Student: What is the target?

Tutor: A RelE/ParE family toxin from a type II toxin-antitoxin system of Gammaproteobacteria. Our nanobody sits against a helical face and a neighboring strand. Every structure and outcome here is computed, not measured.

Student: The target sequence is: MASYELKWKPSASRELRHLPPPVIASLTTLIEGLKDNPHPSGAKKMTGMQDIWRVREGDYRVVYRISGTILTVEIIRVGHRREIYR

The starting nanobody is: QVQLQESGGGLVQAGGSLRLSCAASRSLSYVLVMNWYRQPPGMQRELVATIHESGYTTYADSVKGRFTISRDRARNTVYLQMNSLKPEDTGVYYCNALIFNEDGTTLYNYWGQGTQVTVSS

Modelled complex:
Amino acid sequence: MASYELKWKPSASRELRHLPPPVIASLTTLIEGLKDNPHPSGAKKMTGMQDIWRVREGDYRVVYRISGTILTVEIIRVGHRREIYR
Amino acid sequence: QVQLQESGGGLVQAGGSLRLSCAASRSLSYVLVMNWYRQPPGMQRELVATIHESGYTTYADSVKGRFTISRDRARNTVYLQMNSLKPEDTGVYYCNALIFNEDGTTLYNYWGQGTQVTVSS
């Protein structure tokens, strides 16, 4: 199974760094796992958005894009559920 | 490019103490977290302690109250003070750093080569 490369929008990496430290640790583990499996259990494809997915960890969400052509996962947003859908 | 080198491992009797060091090859900017992991004989690598960019620390339940992670930014070094050691603490201890590049588009995952800790009963 091919391993995906992770890329980050700069805004997403800034969002991660501003989260509470325990959340940073758990989300980082989840996000690193996307390199080996970009469709983990509980991942949902965003309806009406091309190749955009989201996964959750507690009250926090990670929004990402998958490109099978270039084997890349791009982290678009990370944050609290109340903030990430606005 | 960052290189991480662990030191301070060895053989110690139960109840003893060791201090592990992890030296980085250069000053670390944009560090997200630095971790200590351990791999007990015949088992998978497990997270032991984390120190965040902010200085906040977390520990595995099995080591809380006995182990302390700290960082000396001037020396580019992270430490793991291990007290009240038990035979169950035996394993190879690895330093790990997660560091964003300057523009925040890539998260690099660096590992040291490991240092052996053996706790005899």

Numbering each chain sequentially, is the L98K variant predicted to be the better binder?

Tutor: Yes, predicted far better. In the binder's CDR3, L98 only grazes target T28, whereas K98 lies against T28 and E32 and forms a salt bridge with E32. Pairing with that acid probably explains the gain. This becomes the parent sequence.

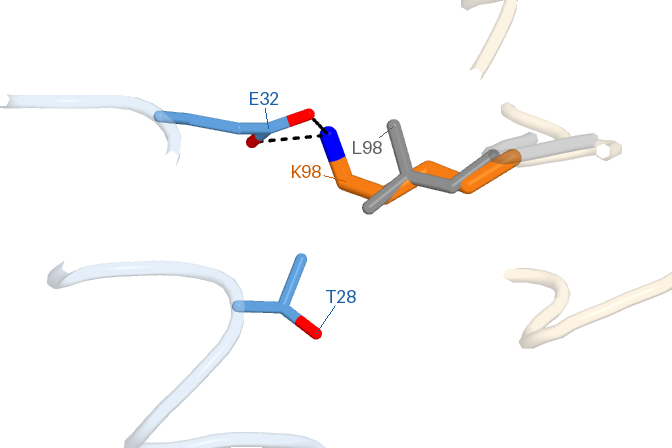
L98K beside target T28 and E32, with the old side chain gray, the new one orange and target residues blue. Only one of the repeated predictions is pictured each time, with dashes for its possible hydrogen bonds; a bond that most other predictions lack is treated as absent in the text.

Student: Would K98R tighten or loosen the grip?

Tutor: Loosen it greatly, by prediction. Arginine keeps the charge but hardly reaches target E32, and the salt bridge goes. Binder L32 also loses target T28, and binder N109 its hydrogen bond to E32. Charge alone seems insufficient here.

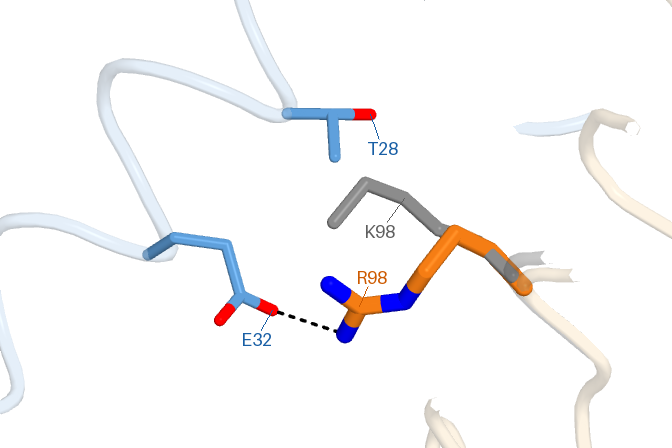
K98R with target T28 and E32.

Student: How would F100M fare against the parent sequence?

Tutor: Likely far worse. F100, in CDR3, rests against target W8, S13, L16 and R17. With methionine, no reliable binding pose emerges, suggesting that a flexible chain cannot replace the flat ring.

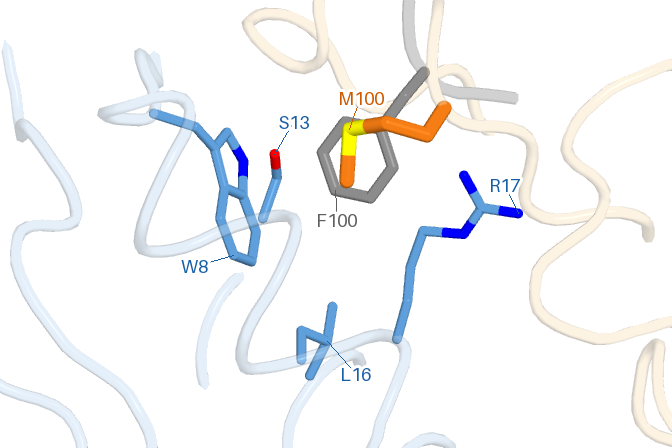
F100M with target W8, S13, L16 and R17.

Student: Does H52F reduce affinity?

Tutor: No, it raises predicted affinity. H52, in CDR2, contacts only target P21, while phenylalanine also covers I24 and A25. A nonpolar ring plausibly suits this greasy patch better. H52F joins the parent sequence.

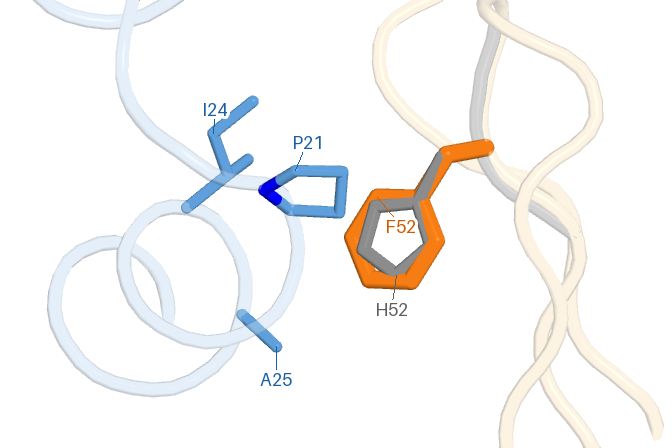
H52F with target P21, I24 and A25.

Student: With V33D/F100K, would binding suffer?

Tutor: Yes, predicted binding suffers badly, with no dependable pose. V33, in CDR1, brushes target I24, and F100 lies against W8 and L16. Both changes bring charge to nonpolar surfaces, though their effects cannot be separated.

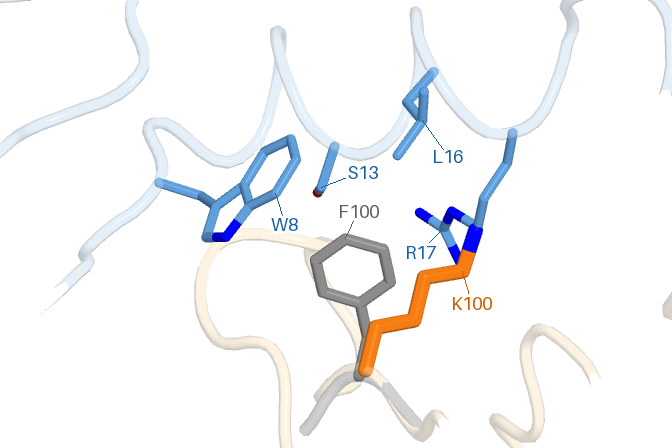
F100K, laid onto the earlier design's pose, with target W8, S13, L16 and R17.

Student: Is G104R/T105R worse at binding than the parent sequence?

Tutor: Yes, predicted worse. In CDR3, position 104 switches its backbone hydrogen bond from target S13 to K7. R105 keeps the backbone pairing with W8, trades P10 for K7 and forms a salt bridge with E74. The new contacts apparently do not repay those lost.

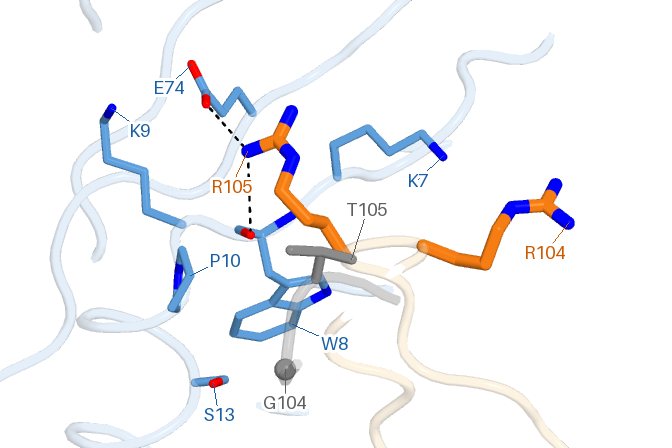
G104R/T105R with target K7, W8, K9, P10, S13 and E74.

Student: Is L32T predicted to be the better binder?

Tutor: No, predicted far worse. The binder's L32, in CDR1, nestles against target L16, R17, I24 and T28. Threonine, shorter and more polar, only skims them, probably leaving this hydrophobic spot underfilled.

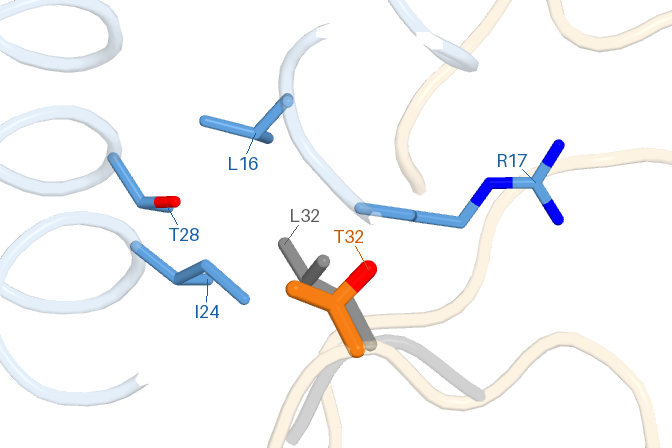
L32T with target L16, R17, I24 and T28.

Student: Would N109G tighten or loosen the grip?

Tutor: Loosen it, in the model. Glycine removes this CDR3 residue's hydrogen bond to target E32, and binder L107 slips off target W8. Added loop flexibility may contribute.

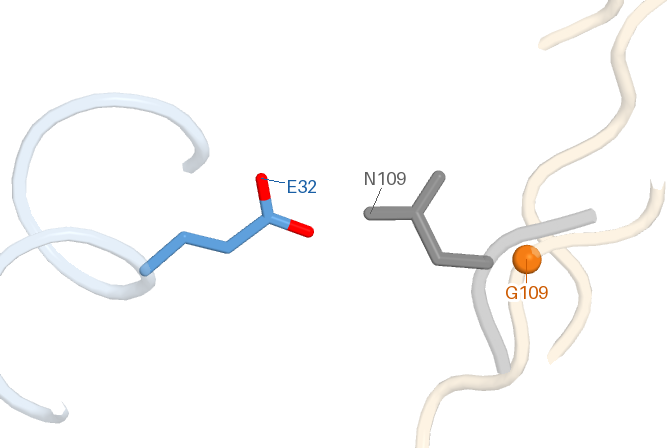
N109G with target E32.

Student: How would Y30R/Y56F fare?

Tutor: Likely on par with the parent sequence, which stays. Y30, in CDR1, scarcely meets target R17, and R30 makes no lasting contact. In CDR2, position 56 keeps target P21 but loses P22. Binder E53 gains a salt bridge with R17 while binder L32 loses T28, so the shifts may cancel.

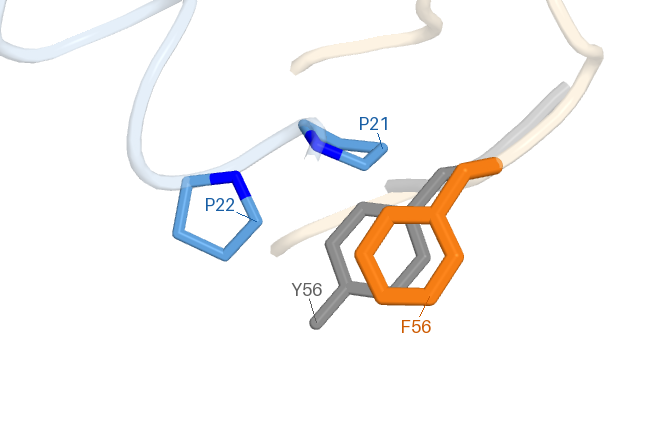
Y56F with target P21 and P22.

Student: Does N109Y reduce affinity?

Tutor: Yes, predicted affinity falls. Tyrosine still hydrogen-bonds to target E32 and also leans on it. But binder K98 stops packing against T28 and E32, and binder L32 loses T28, so the ring may crowd its neighbors.

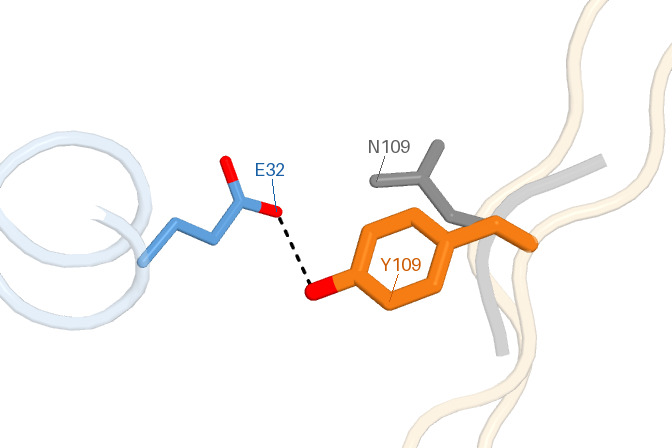
N109Y with target E32.

Student: With G104K/L107F, would binding suffer?

Tutor: Yes, severely, by prediction. K104 gives up the backbone bond to target S13 and lies against P10 and R17, bringing like charges together. F107, in CDR3, extends from W8 to T28 and E32, while binder F100 loses L16. Repulsion is plausible, but either change could be responsible.

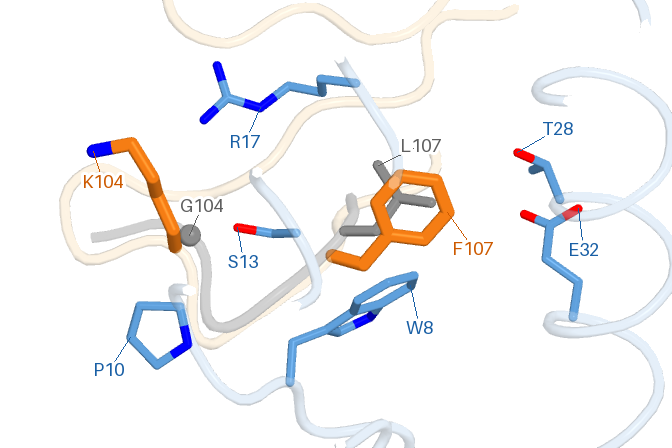
G104K/L107F with target W8, P10, S13, R17, T28 and E32.

Student: Is V33F/G104W worse at binding?

Tutor: No, it is predicted better. Where valine brushes target I24, F33 covers I24, A25 and T28. W104 keeps the backbone bond to S13 and rests on R17, and aromatic rings often suit arginine. This seems to outweigh binder L32 losing T28 and F100 losing L16 and R17. Both changes enter the parent sequence, with the credit undivided.

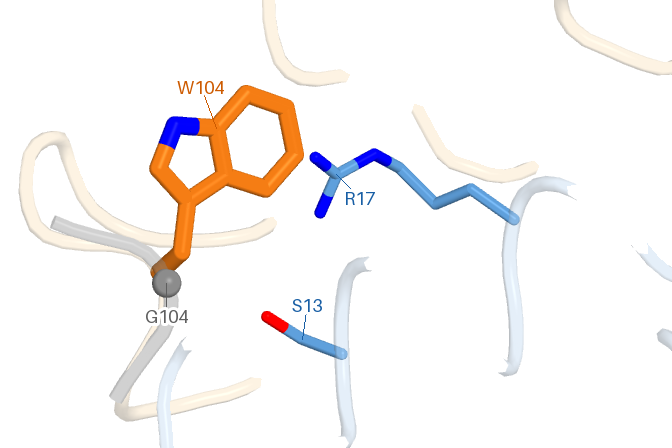
G104W with target S13 and R17.

Student: Is F100I predicted to be the better binder?

Tutor: No, predicted far worse, with no trustworthy pose. F100 now contacts just target W8 and S13, yet branched, nonpolar isoleucine cannot stand in. As with methionine, the ring's shape seems to matter.

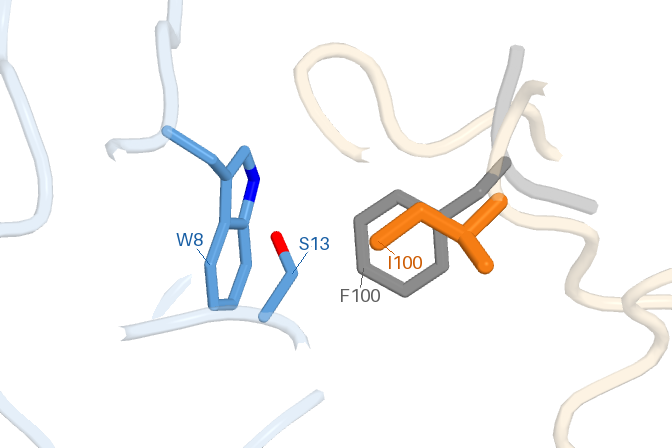
F100I with target W8 and S13.

Student: Would L32F/T105I tighten or loosen the grip?

Tutor: Loosen it sharply, in the model. F32 keeps target L16, R17 and I24, and I105 keeps W8 and P10 while adding K7. Elsewhere, binder W104 packs against S13 and N109 bonds to E32, while F33 loses A25 and K98 packs less against E32. These contacts do not explain so large a drop.

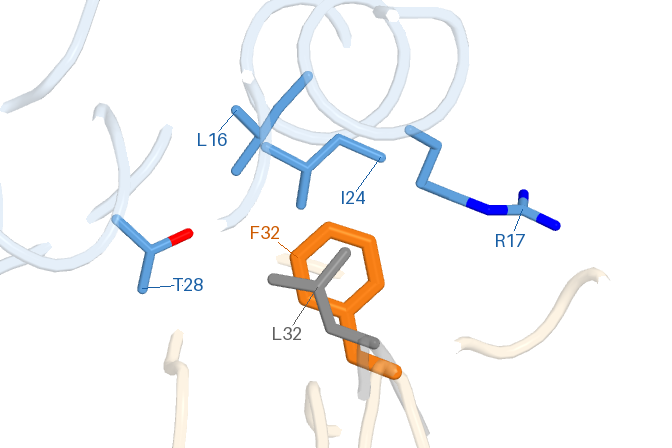
L32F with target L16, R17, I24 and T28.

Student: How would L32K fare?

Tutor: Likely far worse, and no convincing pose is found. Lysine would put a positive charge where leucine meets target L16 and I24, right beside positive R17, which is probably costly.

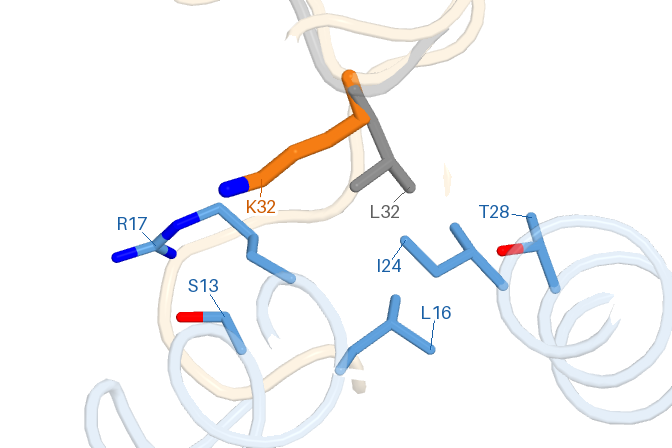
L32K, laid onto the earlier design's pose, with target S13, L16, R17, I24 and T28.

Student: Does F33L reduce affinity?

Tutor: No, predicted affinity stays about level. Leucine only grazes target I24 and A25 and loses T28, so the ring's fuller coverage seems dispensable. This hints that W104 matters more in the earlier pair, without proving it. The parent sequence keeps F33.

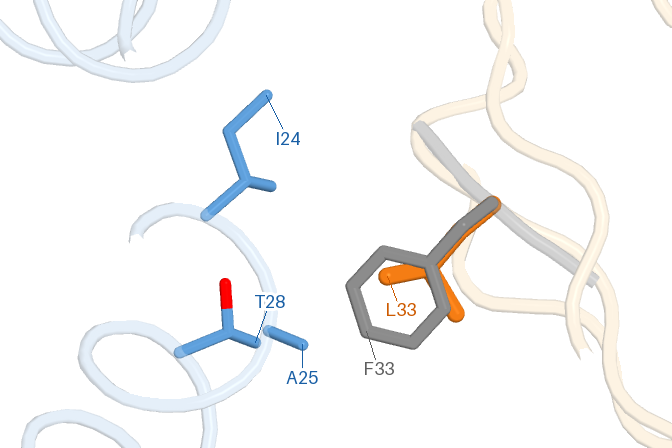
F33L with target I24, A25 and T28.

Student: With K98R on the present parent sequence, would binding suffer?

Tutor: No, it is expected to hold steady. This time arginine keeps the salt bridge with target E32, though not lysine's packing. Across both K98R variants, the outcome seems to follow whether that bridge survives. K98 stays.

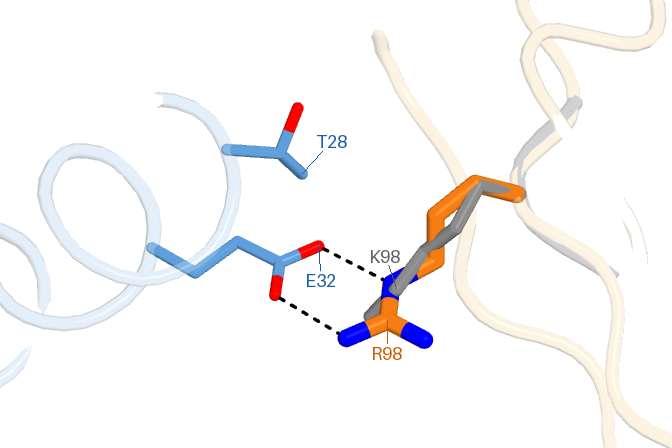
K98R with target T28 and E32.

Student: Which design is best overall?

Tutor: The one carrying V33F/H52F/L98K/G104W, predicted to bind far better than the start, with a confidently modelled interface: QVQLQESGGGLVQAGGSLRLSCAASRSLSYVLFMNWYRQPPGMQRELVATIFESGYTTYADSVKGRFTISRDRARNTVYLQMNSLKPEDTGVYYCNAKIFNEDWTTLYNYWGQGTQVTVSS

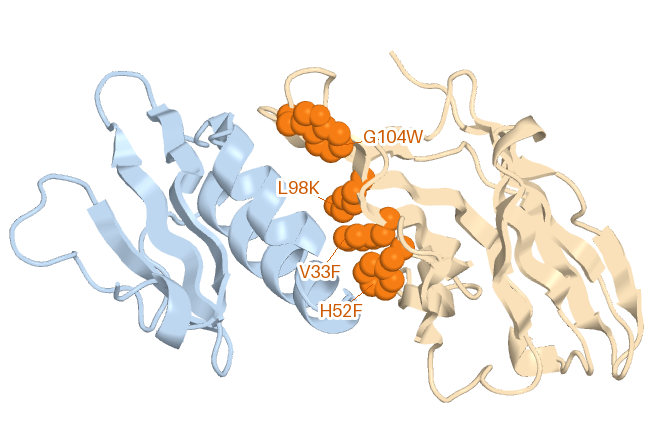
The final complex, with the target pale blue, the binder pale orange and side chains that differ from the start as orange spheres.

Student: What does this target want from a binder?

Tutor: The predictions favor nonpolar cover on its helical face: leucine at binder position 32 against target L16, R17 and I24, phenylalanine at 52 over P21, I24 and A25, and phenylalanine or leucine at 33. They favor phenylalanine at 100 against target W8 and S13, and a positive residue at 98 that reaches target E32, most reliably lysine.

In CDR3, they favor keeping the backbone bonds from 104 to target S13 and from 105 to W8, with tryptophan at 104 lying on R17, and asparagine over glycine or tyrosine at 109.

They argue against losing the ring at 100 and against polar or charged residues at 32. Positive charge at 104 also looks risky, although it appears only alongside other changes.